# A nanobody against a polymerase beta nucleotidyltransferase domain

The starting design is a 115-residue nanobody (VHH) set against a largely helical surface of a polymerase beta nucleotidyltransferase domain-containing protein from the Patescibacteria group. All structures and binding outcomes here are computed predictions, not assay measurements.

Target: MVDIEKIKPNIKNLAEKYGLSLVLLFGSQATGKTHSKSDTDMAYFSDKSLSLSQESSFFIDLLPVLREKNIDIVSLRKASPLLLKEIFDNAIMLYEARESLFSELRIYAYRKYFDSKKLFDIRSGYIRGKINNYKKELKYV

Starting binder: QLQLVESGGGLVQAGGSMRLSCAASRNIRFFTMGWHRQAPGKQRELVAKIFKTSTDYADSVKGRFTISRDNTKNTVYLQMNSLKVEDTAVYYCAAQEWLSEEPYWGQGTQVTVSS

A model of the two together, with the target as the first chain:
């Protein structure tokens, strides 16, 4: 289990080094439902997207801070709406550069999830309706 | 889709002031808004950006330019004071939705500072 309060100062230093505005812990480490092979799941937000080399360097710098071999990092900019909602459902905030950033991005994440689910349900209903109409037409041939 | 329309550009004498506006076609609450500029023969550069109330400026404009936003009017402003000939450029409004990689751009407005 990651010691949240012990790592926060080091996480702050890394966030400032890489220009990150938000760093979150999520998944099994955030819920406390860990086992011996559980990954440490981290999410981050930065005002400028990190390059692949910058993200790789951030990952490498996290290894000694977390003292873990199994670390996964996720850019909040690249996460699907479902993953965003799952992250914010149980996230522990490790670093926040600006007051209310976590709460504002959480509201945004839920809006994105709701909007994506609504659009999917509309599309699925339309497709089912078209299929049912074709089945009716074939039945009367 | 977000459309951005800049206005307020034109000709101004060095030492003068000018205010640019950028009207957005829909709500900008969850957008990082910004101004960029491109001088003839040069690459486009960031001038100022605003995330909610947090602002950031290029060193060349700090203390002279101020970015602001009015979410109720879906509008972003750039107040430019103590203008220099070097500030002559096409100024572009930019908007990037939070947690998105693709920005939106306006058409640009010309600012010309004469000596």
């Amino acid at each position: 289990m990651v010691d949240i309060e012990k790592i926060k100062p080091n996480i702050k230093n890394l966030a400032e080094k890489y220009g990150l505005s938000l760093v979150l812990l999520f998944g099994s480490q955030a819920t406390g439902k860990t086992h011996s092979k559980s990954d440490t799941d981290m999410a981050y937000f930065s005002d400028k997207s990190l390059s692949l080399s910058q993200e790789s360097s951030f990952f490498i710098d996290l290894l000694p801070v977390l003292r873990e071999k199994n670390i996964d990092i996720v850019s909040l900019r690249k996460a699907s709406p479902l993953l965003l909602k799952e992250i914010f459902d149980n996230a522990i905030m490790l670093y926040e550069a600006r007051e209310s950033l976590f709460s504002e991005l959480r509201i945004y994440a839920y809006r994105k999830y709701f909007d994506s689910k609504k659009l999917f349900d509309i599309r699925s209903g339309y497709i089912r309706g078209k299929i049912n109409n074709y089945k009716k037409e074939l039945k009367y041939v | 889709q977000l459309q951005l329309v800049e206005s307020g550009g034109g000709l101004v004498q060095a030492g003068g002031s000018m205010r640019l506006s950028c009207a957005a076609s829909r709500n900008i609450r969850f957008f990082t808004m910004g101004w960029h500029r491109q001088a003839p023969g040069k690459q486009r550069e960031l001038v100022a950006k605003i995330f909610k109330t947090s602002t950031d400026y290029a060193d060349s404009v700090k203390g002279r330019f101020t970015i602001s936003r009015d979410n109720t009017k879906n509008t972003v402003y750039l107040q430019m004071n103590s203008l220099k000939v070097e500030d002559t450029a096409v100024y572009y409004c930019a908007a990037q939705e939070w947690l998105s990689e693709e920005p939106y751009w306006g058409q640009g407005t010309q600012v010309t500072v004469s000596s």

Numbering is sequential along each chain and follows no antibody scheme. In the binder's CDR3, Leu99 nestles among target Phe45, Leu76, Leu84, Leu105 and Tyr108. Binder Glu97 and the backbone of Trp98 hydrogen-bond to that same tyrosine. From CDR1, Phe30 leans on target Tyr108 and Arg111. In CDR2, Phe51 rests on target Leu101, and Lys52 forms a salt bridge with target Glu104.

Each mutant is made from, and compared with, the best design so far, called the incumbent.

## 1. p.Trp98Tyr

For the p.Trp98Tyr mutant, the predicted strength of binding shrinks. Binder Trp98 lies against target Glu104 and Leu105, whereas the mutant cannot be placed reliably. The smaller ring may offer too little surface in this particular background. The starting design stays.

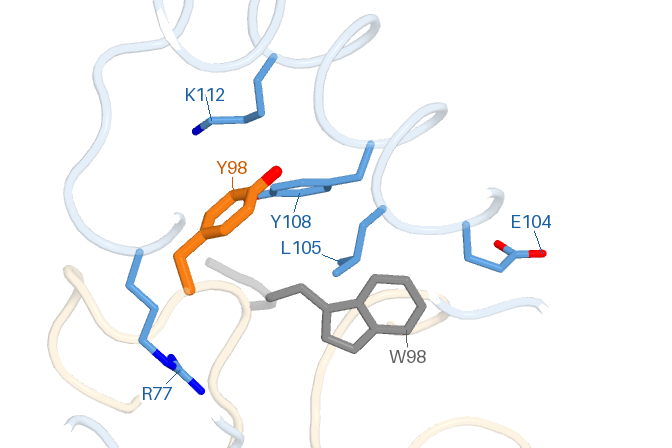
The p.Trp98Tyr mutant laid onto the incumbent's pose, with the old side chain gray, the new one orange, and target residues including Glu104, Leu105 and Tyr108 blue. Dashes in these pictures mark polar contacts in a single prediction; the text follows the consensus of the predictions, so the two can differ.

## 2. p.Lys52Ser

The p.Lys52Ser mutant's engagement with the target is predicted to intensify. A hydrogen bond replaces the salt bridge to target Glu104, and binder Glu101 loses its contact with target Lys78. A short hydroxyl side chain may fit beside the carboxylate more easily than a long, flexible lysine. This mutant becomes the incumbent.

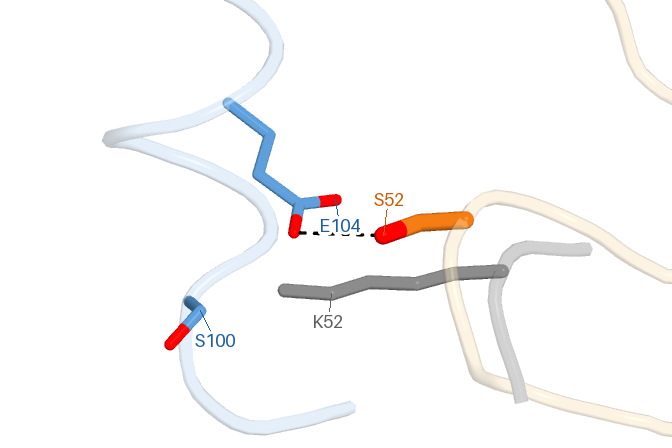
The p.Lys52Ser mutation beside target Ser100 and Glu104.

## 3. p.Arg29Leu/p.Glu97Tyr

With p.Arg29Leu/p.Glu97Tyr, the nanobody is modelled as a far looser binder than the incumbent. Binder Arg29 only grazes target Ile107, while Glu97 touches and hydrogen-bonds to target Tyr108. Position 97 thus has more to lose, but the mutant has no dependable pose and neither mutation is isolated. Both are dropped.

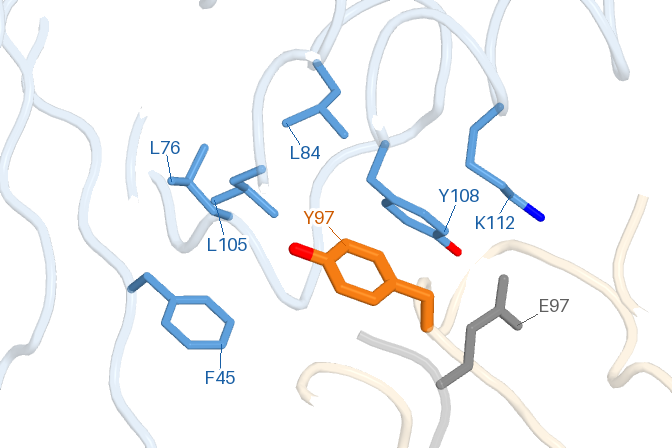
The p.Glu97Tyr mutation with target Leu84, Leu105, Tyr108 and Lys112.

## 4. p.Arg29Glu/p.Trp98Tyr

The expected effect of p.Arg29Glu/p.Trp98Tyr is that binding gets stronger. Reversing the charge at binder position 29 creates a salt bridge with target Arg111. Tyr98 preserves the tryptophan's contacts and adds a hydrogen bond to target Glu104, against which binder Phe51 and Ser52 now also settle.

Tyrosine fares poorly in the starting design, so its value may depend on Ser52, Glu29 or both. The pair is carried forward.

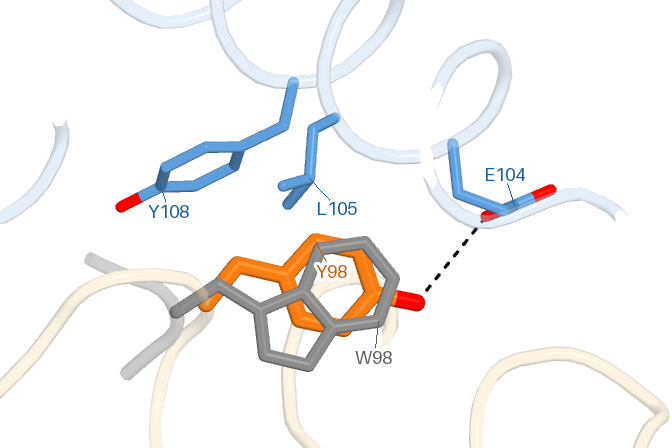
The p.Trp98Tyr mutation with target Glu104, Leu105 and Tyr108.

## 5. p.Tyr98Asn

Placing p.Tyr98Asn in the nanobody gives a predicted binder much poorer than the incumbent. No convincing pose emerges. Asparagine is polar, but probably too short to cover target Leu105 and Tyr108 while reaching Glu104, as the tyrosine does. Binder Tyr98 stays.

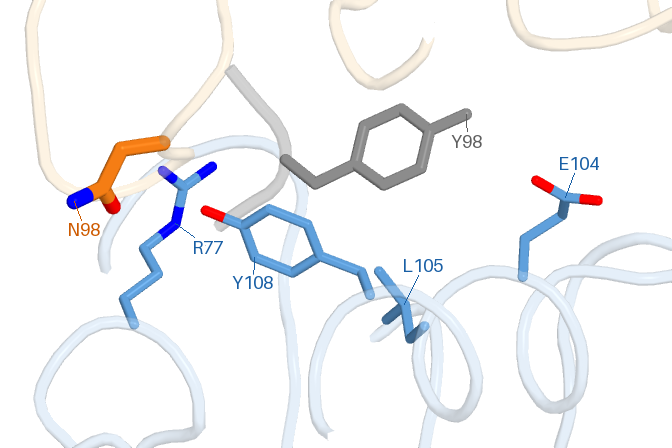
The p.Tyr98Asn mutant laid onto the incumbent's pose, near target Glu104, Leu105 and Tyr108.

## 6. p.Leu99His

In the predictions, p.Leu99His appears to compromise binding severely. Binder Leu99 occupies the hydrophobic patch around target Phe45, Leu76 and Leu84, and the mutant's placement is uncertain. Burying a polar imidazole there would plausibly cost its hydration with little in return. Leucine is retained.

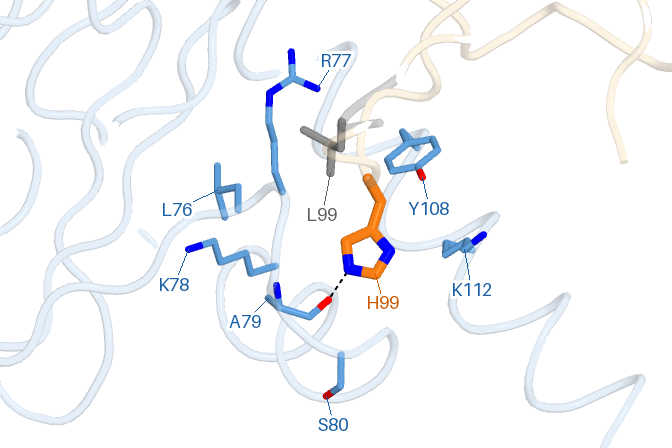
The p.Leu99His mutation with target Leu76, Arg77 and Tyr108.

## 7. p.Ser52Leu/p.Tyr98Phe

For the p.Ser52Leu/p.Tyr98Phe mutant, computed binding strength shrinks sharply. Each mutation removes a hydroxyl from a residue that hydrogen-bonds to target Glu104, and no trustworthy pose remains. The carboxylate may be left without polar partners, or leucine may crowd it. The pair cannot separate these effects, and it is discarded.

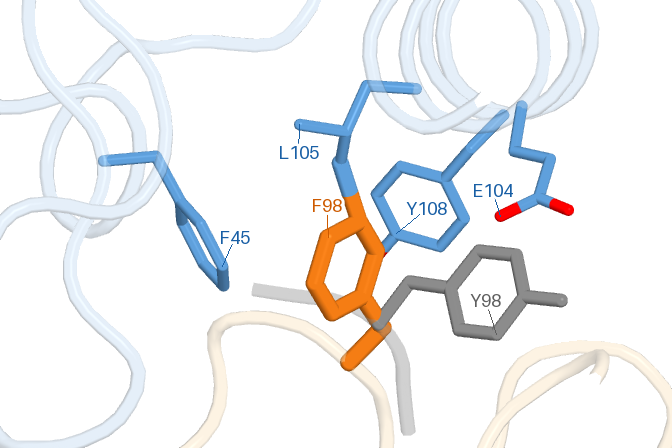
The p.Tyr98Phe mutation with target Phe45, Glu104, Leu105 and Tyr108.

## 8. p.Ser52Arg/p.Gln96Arg

The p.Ser52Arg/p.Gln96Arg mutant's engagement is expected to fade greatly. In the incumbent, Ser52 hydrogen-bonds to target Glu104 and Gln96 skims target Arg77, while the mutant finds no clear placement. Arginine may be too long at position 52, as lysine seems to be, and at 96 it may repel target Arg77. Neither is kept.

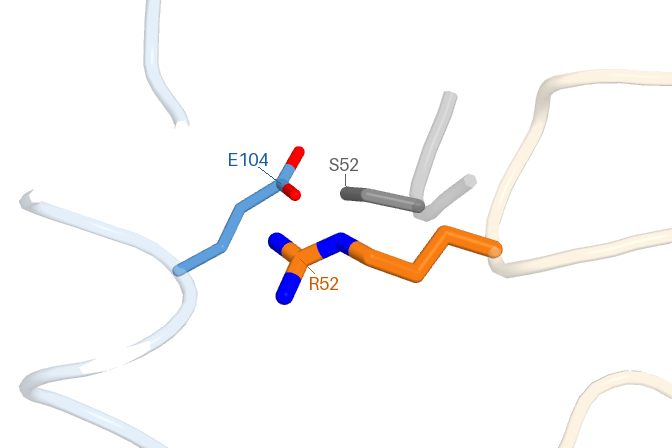
The p.Ser52Arg mutation beside target Glu104.

## 9. p.Phe51Trp/p.Glu101Ala

With p.Phe51Trp/p.Glu101Ala, the modelled result is a looser binder than the incumbent. Binder Trp51 still meets target Leu101 but trades Glu104 for Leu105, and binder Tyr98 loses its hydrogen bond to target Glu104. Binder Ala101 scarcely reaches target Arg77, where the glutamate rests. Either change could account for the loss, and the incumbent stands.

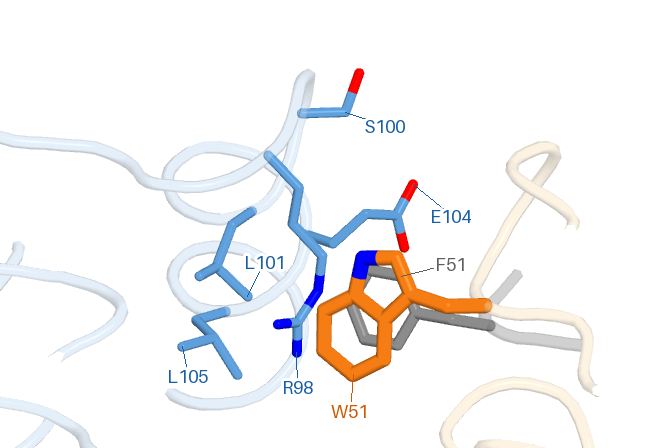
The p.Phe51Trp mutation with target Leu101, Glu104 and Leu105.

## 10. p.Tyr98Met

The predicted effect of p.Tyr98Met is that binding gets weaker. Methionine keeps the packing and the backbone hydrogen bond to target Tyr108, but not the hydrogen bond to target Glu104. Binder Ser52 also parts from that glutamate, and binder Phe51 from target Leu101. Hydrophobic bulk apparently does only part of the job, so tyrosine remains.

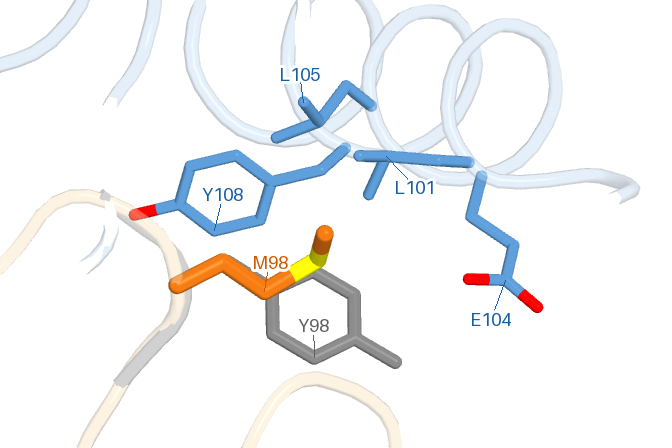
The p.Tyr98Met mutation with target Leu101, Glu104, Leu105 and Tyr108.

## 11. p.Glu97Ile

Introducing p.Glu97Ile yields what is predicted to be a far poorer binder than the incumbent. The mutant has no well-defined pose. Isoleucine's side chain cannot replace the hydrogen bond from binder Glu97 to target Tyr108, which suggests that this polar contact matters. That would also fit the result of mutant 3. Glutamate is kept.

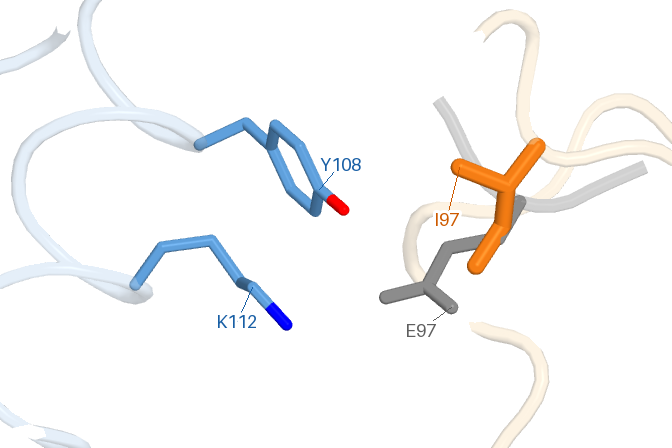
The p.Glu97Ile mutant laid onto the incumbent's pose, near target Tyr108 and Lys112.

## 12. p.Phe30Asp/p.Phe51Met

As computed, p.Phe30Asp/p.Phe51Met appears to compromise binding heavily. Binder Asp30 gains a salt bridge with target Arg111, as does binder Lys49 with target Asp47. However, position 30 leaves target Ile107, position 51 leaves target Glu104, and binder Ser52 and Tyr98 no longer hydrogen-bond to that glutamate. New charge pairs seem unable to repay the lost packing and hydrogen bonds. Both phenylalanines stay.

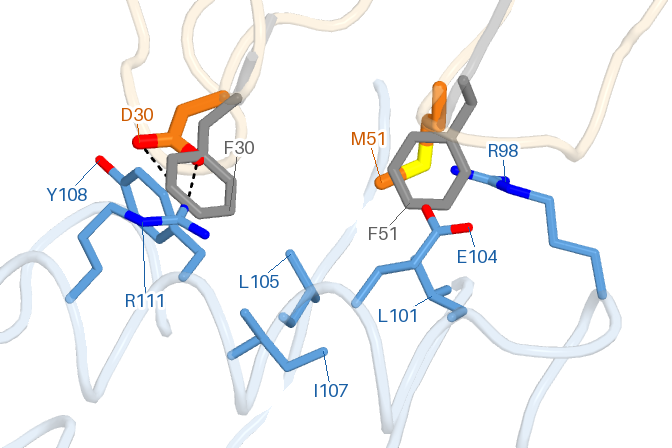
The p.Phe30Asp/p.Phe51Met mutations with target Leu101, Glu104, Ile107, Tyr108 and Arg111.

## 13. p.Tyr98Asp/p.Ser100Asp

For the p.Tyr98Asp/p.Ser100Asp mutant, predicted binding strength falls steeply. No reliable pose is found. Binder Asp98 lacks the ring and would bring a like charge toward target Glu104, a plausible cause. The effect at binder position 100, which has a backbone hydrogen bond to target Arg77 in the incumbent, cannot be judged separately. Neither mutation goes forward.

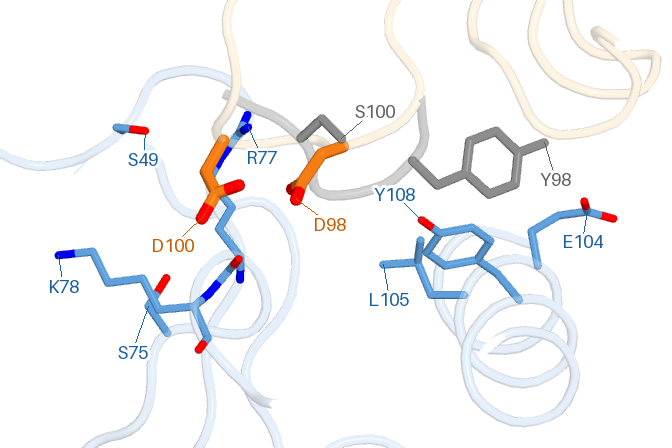
The p.Tyr98Asp/p.Ser100Asp mutant laid onto the incumbent's pose, near target Arg77, Glu104 and Tyr108.

## 14. p.Ser100Glu

The p.Ser100Glu mutant's modelled engagement with the target intensifies. Glutamate makes the same backbone hydrogen bond to target Arg77 as serine, so its direct contacts do not explain the gain. Longer-range attraction to target Arg77 and Lys78 is one possibility. This mutant becomes the incumbent.

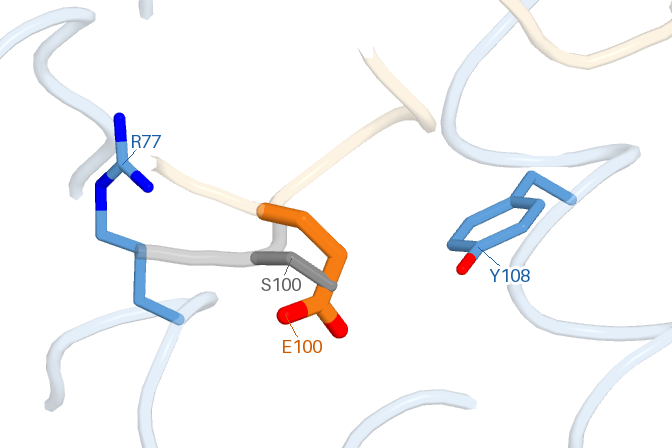
The p.Ser100Glu mutation with target Arg77 and Tyr108.

## 15. p.Tyr98Trp

With p.Tyr98Trp, the nanobody is expected to bind more loosely than the incumbent. Tryptophan covers the same target residues but makes no hydrogen bond to Glu104. Binder Phe51 and Ser52 stop pressing against that glutamate, and binder Leu99 loses a backbone hydrogen bond to target Arg77. New contacts from binder Lys49 to target Asp47 and binder Ser54 to target Arg98 apparently fail to compensate. This isolates tyrosine's advantage in the present background, and it stays.

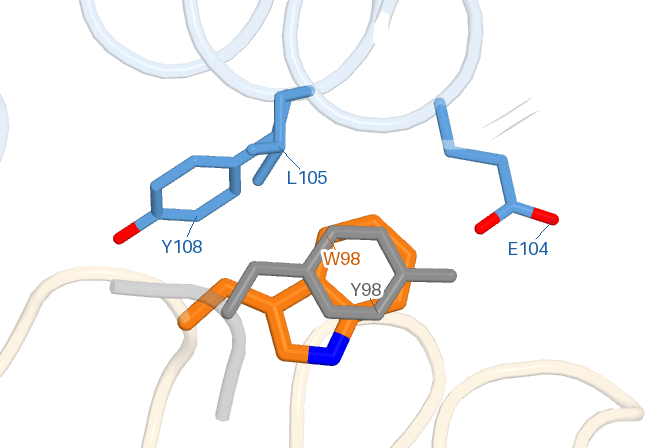
The p.Tyr98Trp mutation with target Glu104, Leu105 and Tyr108.

## 16. p.Phe51Arg

The computed effect of p.Phe51Arg is that binding gets weaker. Binder Arg51 still touches target Leu101, forms a salt bridge with target Glu104 and hydrogen-bonds to the backbone of target Glu99. It also comes close to target Arg98. That repulsion, with the loss of the phenyl ring, may outweigh the gains. The incumbent is unchanged.

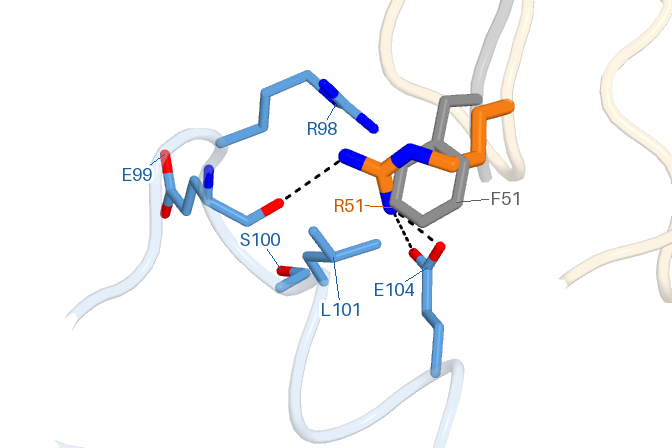
The p.Phe51Arg mutation with target Arg98, Glu99, Leu101 and Glu104.

## What this target wants from a binder

The best design of the series is mutant 14, carrying p.Arg29Glu/p.Lys52Ser/p.Trp98Tyr/p.Ser100Glu. It is predicted to bind far better than the start, with moderate confidence in its modelled interface.

Final binder: QLQLVESGGGLVQAGGSMRLSCAASRNIEFFTMGWHRQAPGKQRELVAKIFSTSTDYADSVKGRFTISRDNTKNTVYLQMNSLKVEDTAVYYCAAQEYLEEEPYWGQGTQVTVSS

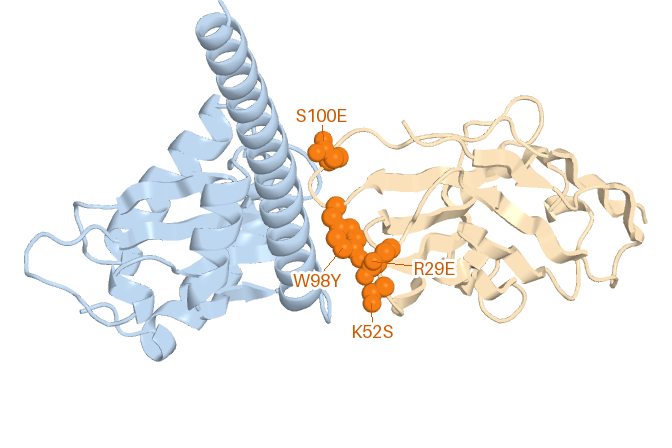
The whole final complex, with the target pale blue, the binder pale orange and the side chains that differ from the start as orange spheres.

The predictions favor an interface centred on the binder's CDR3: leucine at 99 for the hydrophobic patch, glutamate at 97 for target Tyr108, and a large aromatic residue at 98. Tyrosine is preferred there when binder Ser52 and Glu29 are present, and it joins the small, polar Ser52 in hydrogen-bonding to target Glu104.

Around this core, they favor phenylalanines at binder positions 30 and 51, and glutamates at 29, 100 and 101 near target Arg111 and Arg77. The evidence for positions 29, 30 and 101 comes only from paired mutations.

They disfavor histidine at binder position 99, short polar residues at 98, loss of the carboxylate at 97, long side chains at 52 and arginine at 51. Against this surface, an added salt bridge is a poor predicted trade when it costs aromatic packing or the hydroxyl contacts around target Glu104.